Mutating a nanobody against ParE

The target is the bacterial plasmid stabilization protein ParE.

Target sequence: MAYSIEYTDSAIEDIAYFTKYERGLIVTAIETQLTHEPLREVRNRKPMEPNALARWEVRVGKYRIFYDVEVSDRVVLVKAVGWKEHHRLYIRGKEYIL

Starting nanobody, numbered sequentially along the chain: QVQLVESGGGLVQAGGSLRLSCVVSGSSFRLYEFGWYRQAPGKQRELVAAINVLGSTTYVDSVKGRFTISKDNAKKTVYLQMNSLKPEDTADYFCNLEKLYTDEPPVWGQGTQVTVSS

Predicted complex (target, then binder):
């Protein structure tokens, strides 16, 4: 029933950009929110319009976690992690245009 | 709860090789930094090799060129390939991990004994 959580190299680099405190908030949220129902659409977890980052996003405060789901293997693949500030998305300190 | 289990130790003649394995339970393997340590009787535990989240490695001088640390993310396993073993490599070998995202103390395995006979 539970999904395993995996990370791309790029997502590891994204996470490493945050402070240790912020990394703790982000990783806890990934594990608590994506382990069981990663494809359930709720207020803070939604499918995305076609883009180069991922098929799904989950919002955790200002943080944005972008992921794909492989249902047959029960894997959540975290592909990017950023934050929103004044309606703009940043990844590793640079604005990213979806 | 993250746990580590080492294996692959044993008795080997000088000049021989062993490969130690450290199997990690847990969902965030990619976010861990790993180390292999060793401790001979009556001596302090010393770092042997380490690997960070991006795969960059470090070694103590006495093992450079002989030992290689590596990891397999899919198998959630950390390895120590030990070649050209010497009697002075005889020790209990321990793996540990530190989480990139917390200040918790390192998690340690139970250890595996390596004995190198002359």
């Amino acid at each position: 029933m539970a999904y395993s959580i995996e990370y791309t190299d790029s997502a590891i680099e994204d996470i490493a950009y945050f402070t240790k405190y912020e990394r703790g908030l982000i990783v806890t949220a990934i594990e608590t929110q994506l382990t069981h129902e990663p494809l359930r659409e709720v207020r803070n977890r939604k499918p995305m319009e076609p883009n180069a980052l991922a098929r799904w996003e989950v919002r955790v405060g200002k943080y944005r976690i972008f992921y794909d789901v492989e249902v047959s293997d029960r894997v959540v693949l975290v592909k990017a992690v950023g934050w929103k500030e004044h309606h703009r998305l940043y990844i590793r300190g640079k604005e990213y245009i979806l | 709860q993250v746990q580590l289990v080492e294996s692959g130790g044993g008795l080997v003649q000088a000049g021989g090789s062993l490969r130690l394995s450290c199997v990690v339970s847990g969902s965030s393997f990619r976010l861990y930094e790993f180390g292999w340590y060793r401790q001979a009787p009556g001596k302090q535990r010393e770092l042997v090799a380490a690997i960070n989240v991006l795969g960059s490695t470090t070694y103590v001088d006495s093992v450079k060129g002989r030992f290689t640390i590596s990891k397999d993310n899919a198998k959630k396993t950390v390895y120590l390939q030990m070649n050209s073993l010497k009697p002075e490599d005889t020790a209990d070998y321990f793996c540990n991990l530190e989480k990139l995202y917390t200040d918790e103390p390192p998690v340690w395995g139970q250890g595996t004994q390596v004995t190198v006979s002359s």

Nothing here is measured in a lab: the structures and the effects on binding all come from a predictive model.

The starting nanobody is our first incumbent, the design to beat. In its CDR3 loop, L100 rests against ParE's R23 and makes a backbone hydrogen bond to it, while T102 grazes ParE's K20. If it acquires L100→D and T102→W, which way does predicted binding move? Downward, so the incumbent stays. The model cannot place this mutant reliably. Losing the leucine's nonpolar contact may be responsible, but so may the bulky tryptophan.

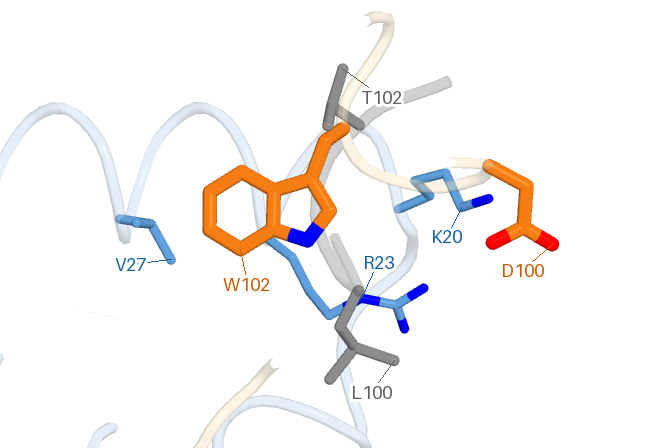
L100→D and T102→W laid onto the earlier design's pose, with old side chains in gray, new ones in orange, and ParE's K20, R23 and V27 in blue. The close-ups each come from a single predicted structure, whose polar contacts are dashed; the text follows the consensus of the predictions, so the two can differ.

In CDR1, L31 sits against a hydrophobic patch made of ParE's Y7, I12, I15 and V27. In CDR3, Y101 lies against ParE's R23 and V27, and T102 skims its K20. Is a mutant with L31→F, Y101→V and T102→Y a stronger or weaker binder than the incumbent? Much weaker, the model predicts, and no dependable pose emerges. Enlarging one hydrophobic contact while shrinking another plausibly spoils the fit.

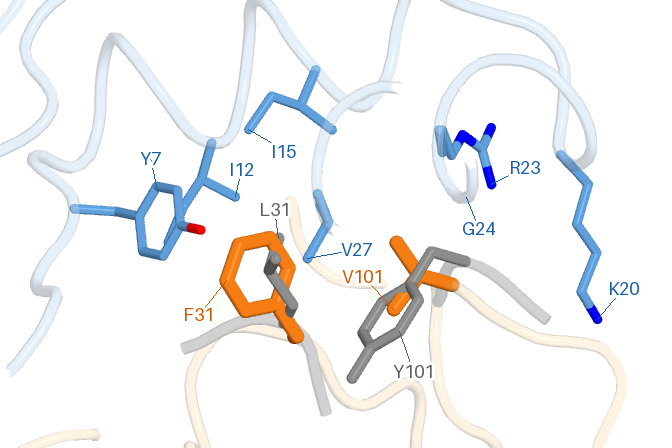
L31→F and Y101→V beside ParE's Y7, I12, I15, R23 and V27.

The mutations L31→M and Y101→F alter the same hydrophobic contacts more gently, and K99→D reverses a CDR3 charge that has no steady partner on ParE. True or false: this triple mutant binds less tightly than the incumbent? True, and by a wide predicted margin. With no trustworthy pose, we cannot tell whether the flexible methionine, the missing hydroxyl or the new charge is to blame.

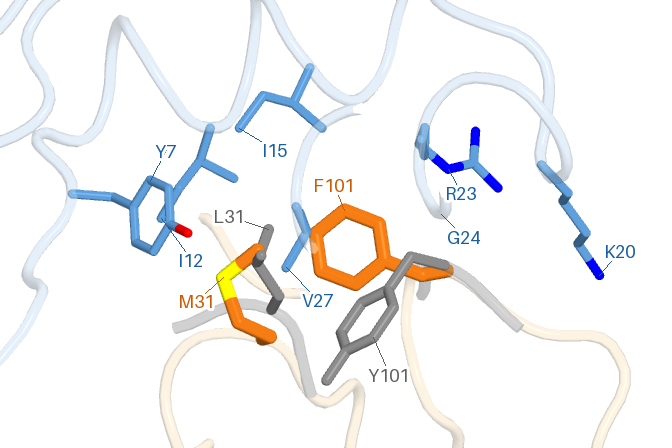
Y101→F and L31→M near ParE's Y7, I12, I15, R23 and V27.

The nanobody's S27, in CDR1, hydrogen bonds to ParE's E31. Its L31 occupies the hydrophobic patch, and L54, in CDR2, brushes ParE's I12 and E13. Should we expect S27→F, L31→W and L54→M to boost binding? No, expect a steep decline. The placement becomes uncertain. Phenylalanine cannot make serine's side-chain hydrogen bond and tryptophan may not fit the patch, though neither effect is isolated.

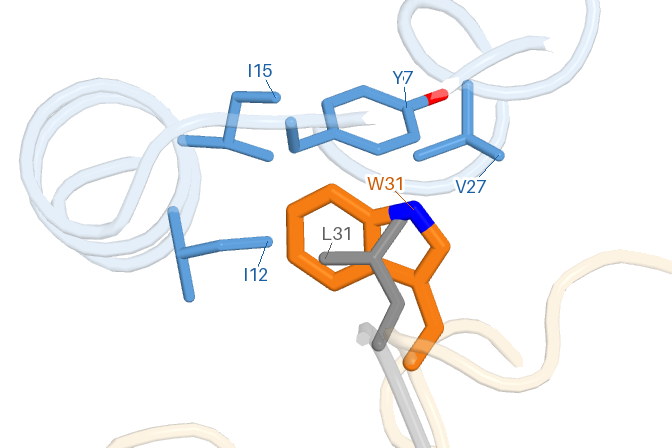
L31→W with ParE's Y7, I12, I15 and V27.

The nanobody's T102 only just reaches ParE's K20. How does predicted affinity change with T102→S alone? It rises, and this mutant becomes the incumbent. Serine touches K20 just as lightly, but over in CDR2, L54 now settles against ParE's I12 and E13. Removing a methyl group may let the nanobody seat itself a little differently, since the local contact does not explain the gain.

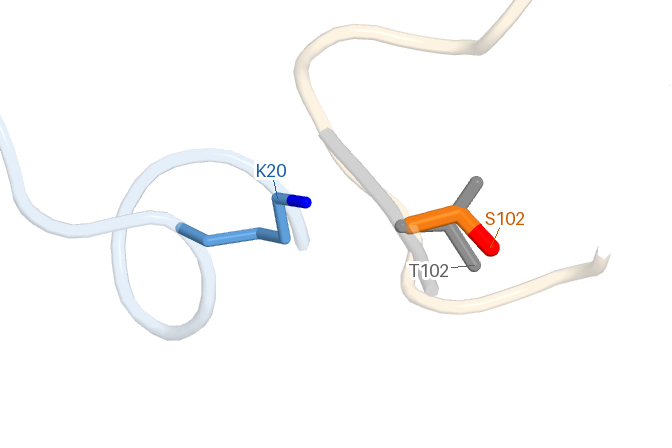
T102→S next to ParE's K20.

One position along, D103 forms a salt bridge with ParE's K20. If the incumbent acquires D103→N, where does binding go? Probably nowhere: the prediction stays about flat, and D103 is kept. Asparagine hydrogen bonds to the same lysine, which suggests that a neutral polar contact can stand in for the charge pair.

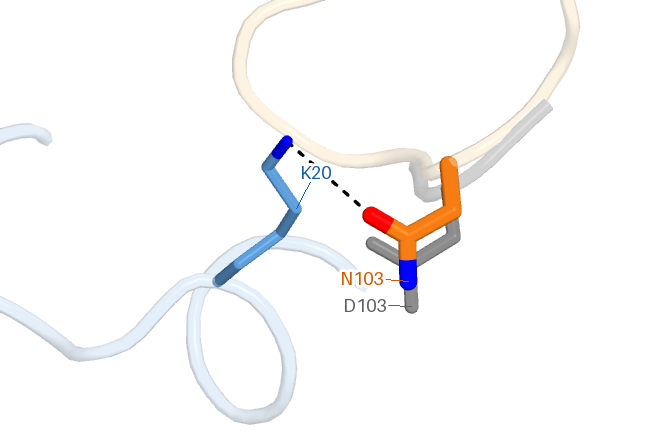
D103→N next to ParE's K20.

Back in CDR1, L31→I changes the residue that meets ParE's Y7, I12, I15 and V27. Is this mutant stronger or weaker than the incumbent? Far weaker in the prediction, with no reliable docking position. Isoleucine matches leucine in size and is similarly hydrophobic, but it branches closer to the backbone. With nothing else changed, the likely lesson is that this position depends on leucine's particular shape.

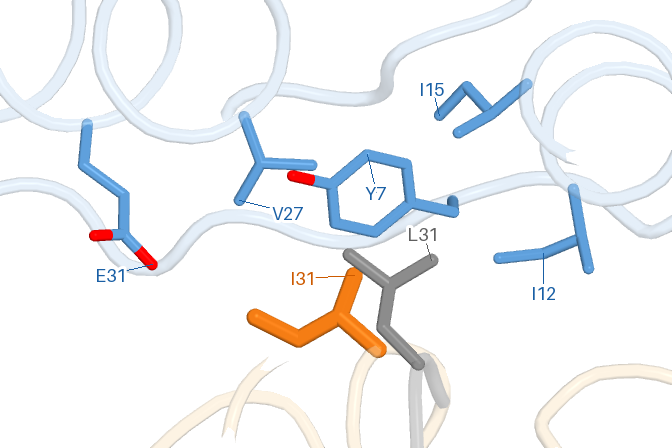
L31→I among ParE's Y7, I12, I15, V27 and E31.

In CDR1, S28 hydrogen bonds to ParE's E31. In CDR3, L100 currently leans on ParE's A16 and R23, with a backbone hydrogen bond to the latter. True or false: adding S28→N and L100→I loosens binding? False; predicted binding is much tighter, and both mutations join the incumbent. N28 keeps the bond to E31, and I100 keeps both interactions with R23 but leaves A16. The nanobody's L54 also slips off ParE's I12. These contacts do not account for so large a gain, and neither mutation can be credited alone.

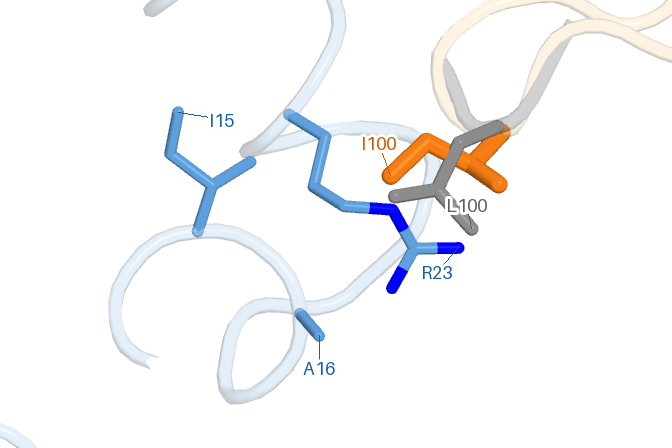
L100→I beside ParE's I15, A16 and R23.

G55, in CDR2, makes no lasting contact with ParE. Should we expect G55→N to improve binding? No, expect essentially no change, so the glycine stays. Asparagine finds no steady partner either, probably because the position lies outside the interface.

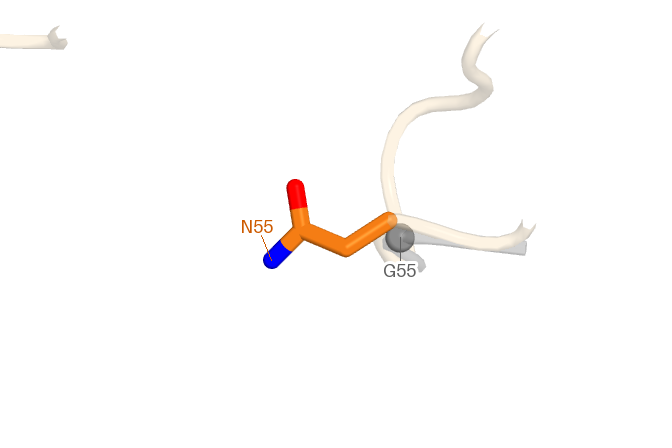
G55→N, with no ParE residue close enough to be drawn.

The incumbent still has the salt bridge from D103 to ParE's K20. What does D103→Q do to predicted affinity? It holds about steady, and the incumbent is unchanged. Glutamine only grazes the lysine, so, taken with the asparagine result, the salt bridge seems to add little. Exposed charge pairs often gain about as much as they pay in lost contact with water.

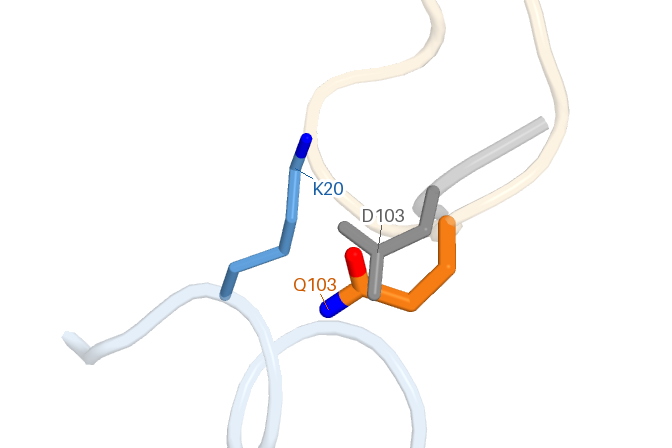
D103→Q next to ParE's K20.

In CDR2, V53 rests on ParE's I12 and L54 on its E13, while D103 in CDR3 pairs with its K20. Suppose the incumbent takes on V53→P, L54→K and D103→W: which way does binding move? Downward, by the prediction. K54 still meets E13, W103 lies against K20, and the nanobody's S102 gains a backbone hydrogen bond to that lysine. But P53 hardly reaches I12, and this weakened hydrophobic contact, or proline's constraint on the loop, may outweigh the additions.

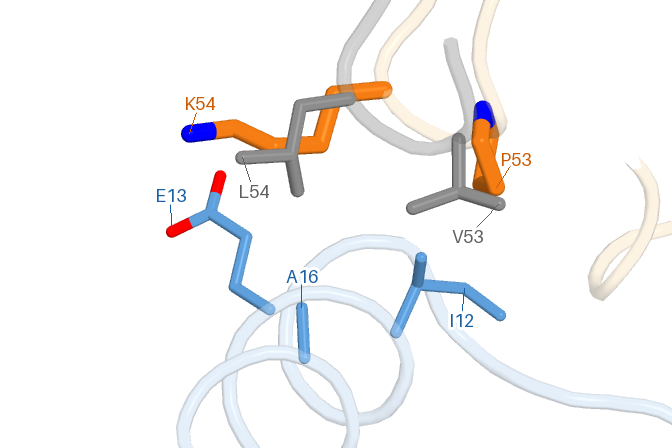
L54→K and V53→P near ParE's I12, E13 and A16.

In CDR1, R30 hydrogen bonds to the backbone of ParE's Y7, forms a salt bridge with its D9 and touches its I12. In CDR3, S102 brushes ParE's K20 and D103 pairs with it. Is a mutant with R30→Q, S102→T and D103→Y stronger or weaker than the incumbent? Stronger, the model predicts, and all three are carried forward.

Q30 keeps the backbone bond and nestles against Y7, giving up D9 and I12. The restored T102 makes a backbone hydrogen bond to K20, and Y103 lies against that lysine. Elsewhere, the nanobody's L54 regains ParE's I12, while L31 loses I12 and I15. Close packing and hydrogen bonds appear to more than replace the salt bridges, though the credit cannot be divided among the mutations.

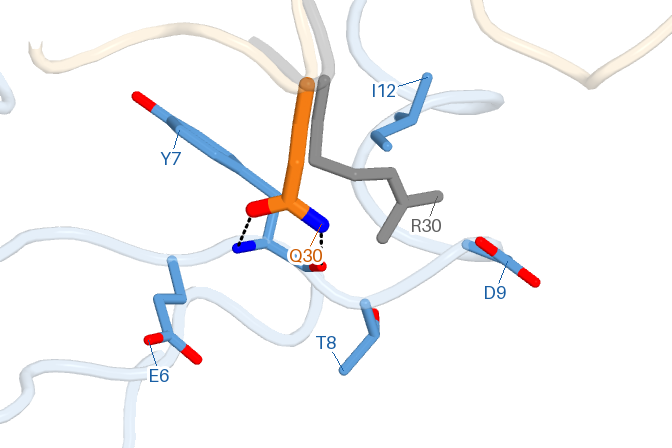
R30→Q with ParE's E6, Y7, T8, D9 and I12.

The nanobody's L54 now contacts ParE's I12 and E13, Y101 covers its R23 and V27, and Y103 meets its K20. True or false: L54→M, Y101→V and Y103→R together weaken binding? True; predicted binding drops sharply, and the model settles on no clear pose. Valine may be too short to replace the ring at 101, and arginine puts a positive charge near the target's lysine.

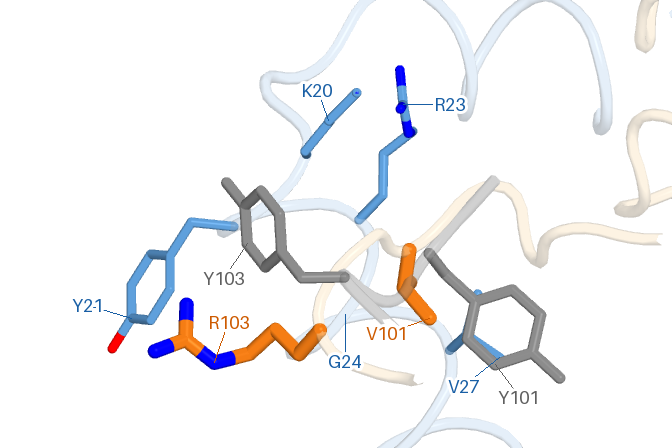
Y101→V and Y103→R beside ParE's K20, Y21, R23 and V27.

In the incumbent, N28 hydrogen bonds to ParE's E31, L31 sits on its Y7 and V27, and L54 on its I12 and E13. Should we expect a boost from N28→V, L31→D and L54→Y? No, expect a large loss. There is no dependable structure to inspect, but a charge at the hydrophobic patch is a strong suspect, given that even isoleucine fares badly there.

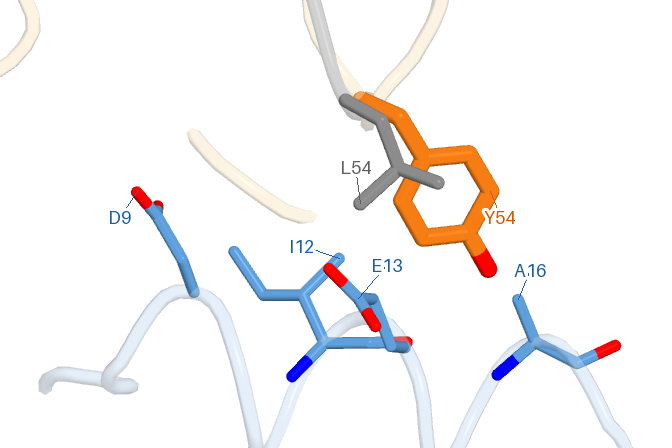
L54→Y laid onto the earlier design's pose, near ParE's D9, I12, E13 and A16.

Along CDR3, Y101 presses on ParE's R23 and V27, while T102 and Y103 hold its K20 through a backbone hydrogen bond and packing. How does predicted affinity respond to Y101→D, T102→S and Y103→R? It falls a long way. D101 touches ParE's R23 and G24 but loses V27, S102 merely grazes K20, and R103 skims the target's Y21, G24 and T28. A new salt bridge from the nanobody's K99 to ParE's E31 does not rescue it, perhaps because the aromatic rings contribute more.

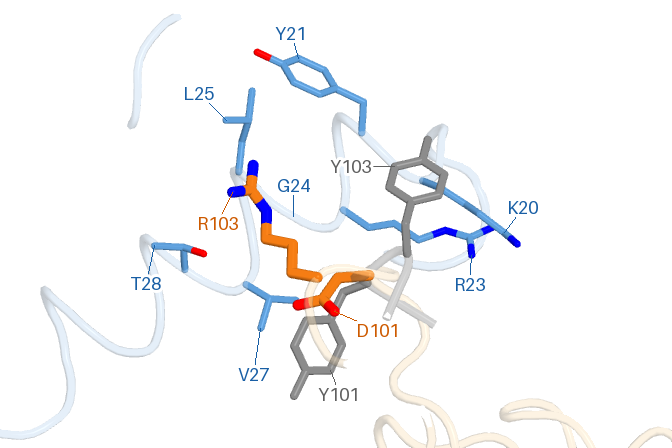
Y101→D and Y103→R with ParE's K20, Y21, R23, G24, V27 and T28.

The nanobody's L31 and Y101 share ParE's V27 and reach its Y7 and R23 respectively, while L54 covers its I12 and E13. If the incumbent acquires L31→G, L54→Q and Y101→G, where does binding head? Steeply downward in the prediction, with the pose left unresolved. Glycine has no side chain, so the likely cost is lost hydrophobic surface along with floppier loops.

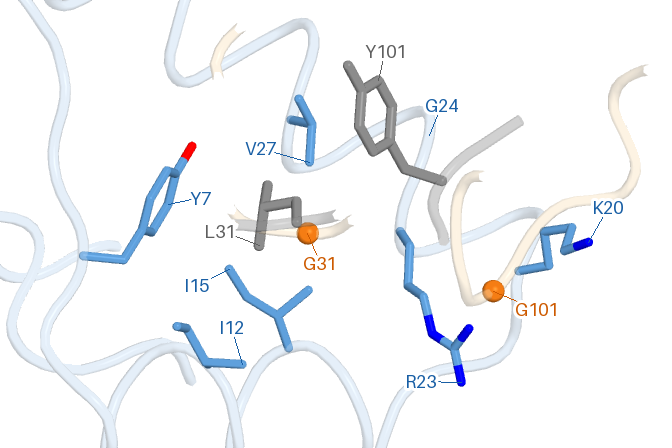
Y101→G and L31→G laid onto the earlier design's pose, by ParE's Y7, I12, I15, R23 and V27.

Now take L31→Y and Y101→F at those same contacts around ParE's V27, plus Y103→E at the residue lying on its K20. Is this mutant stronger or weaker than the incumbent? Much weaker, as modelled, and it cannot be placed with confidence. Glutamate could in principle pair with the lysine, but replacing L31 may be enough to undo the interface.

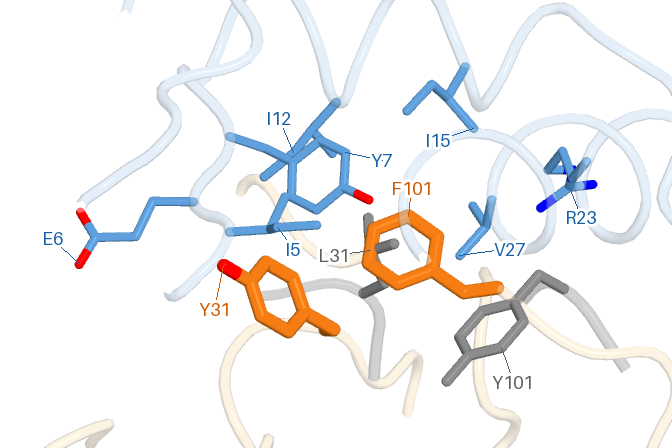
Y101→F and L31→Y near ParE's Y7, I12, I15, R23 and V27.

The nanobody's Q30 touches ParE's Y7 and hydrogen bonds to its backbone, while Y103 rests on ParE's K20. True or false: a mutant with Q30→Y and Y103→G binds less tightly? True, and the predicted loss is large. Y30 hydrogen bonds to ParE's E6 and contacts E6, Y7 and I12, and the nanobody's L54 picks up ParE's D9. However, the bond to Y7's backbone disappears, G103 scarcely reaches K20, and I100 no longer packs against the target's R23. The lost interactions seem to matter more than the new ones.

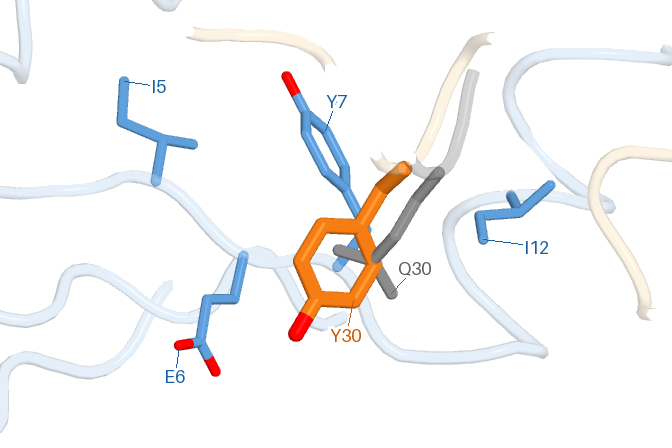
Q30→Y beside ParE's I5, E6, Y7 and I12.

The nanobody's N28 hydrogen bonds to ParE's E31, and L54 lies against its I12 and E13. What happens to predicted affinity with N28→F and L54→R? It falls sharply. F28 spreads over ParE's Y7, V27 and E31 without the hydrogen bond, and R54 keeps E13 but loses I12. The missing polar bond or the added bulk could be responsible; losing I12 is a weaker explanation, since an earlier incumbent does well without that contact.

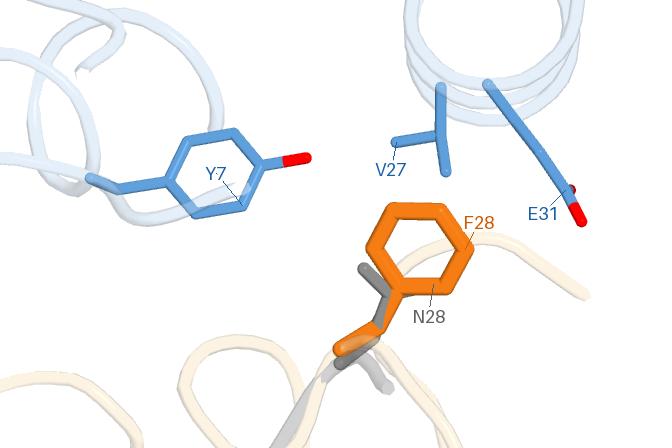
N28→F with ParE's Y7, V27 and E31.

The best design overall carries S28→N, R30→Q, L100→I and D103→Y, with position 102 back at its original threonine. It is predicted to bind far better than the starting nanobody, and its modelled interface is confident.

Final sequence: QVQLVESGGGLVQAGGSLRLSCVVSGSNFQLYEFGWYRQAPGKQRELVAAINVLGSTTYVDSVKGRFTISKDNAKKTVYLQMNSLKPEDTADYFCNLEKIYTYEPPVWGQGTQVTVSS

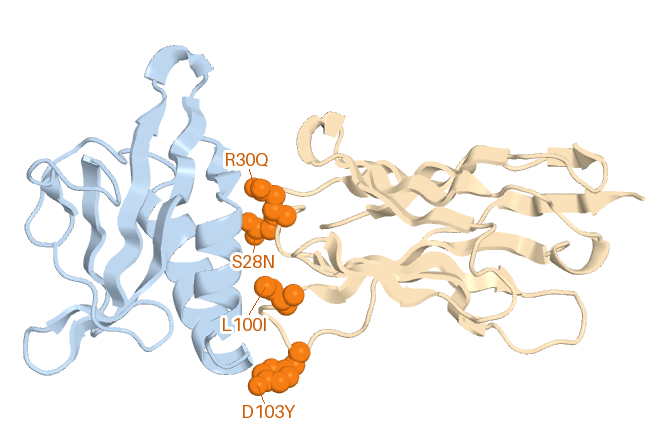
The final complex, with ParE in pale blue, the nanobody in pale orange, and the side chains that differ from the start as orange spheres.

So what does ParE want from a binder? The predictions favor a hydrophobic center, with the nanobody's L31 against ParE's Y7 and V27, and its Y101 against ParE's R23 and V27. The case for leucine is the clearest, since isoleucine alone causes a large predicted loss. Every mutant that replaces Y101 also fares much worse, though always alongside other mutations. In CDR2, the aliphatic V53 and L54 cover ParE's I12, with L54 also reaching its E13.

Around that center, the predictions favor neutral hydrogen bonding side chains in CDR1: N28 for ParE's E31 and Q30 for the backbone of its Y7. In CDR3, they favor I100 against ParE's R23 and Y103 against its K20, supported by backbone hydrogen bonds from positions 100 and 102. These preferences come from combined mutations, so they are best kept together.

The changes to avoid are replacing L31 or Y101 and, more tentatively, putting aromatic rings at 28 or 30, proline at 53, aspartate at 100, or glycine or arginine at 103. Salt bridges to ParE's D9 and K20 appear dispensable, and extra contacts alone are no promise of better predicted binding.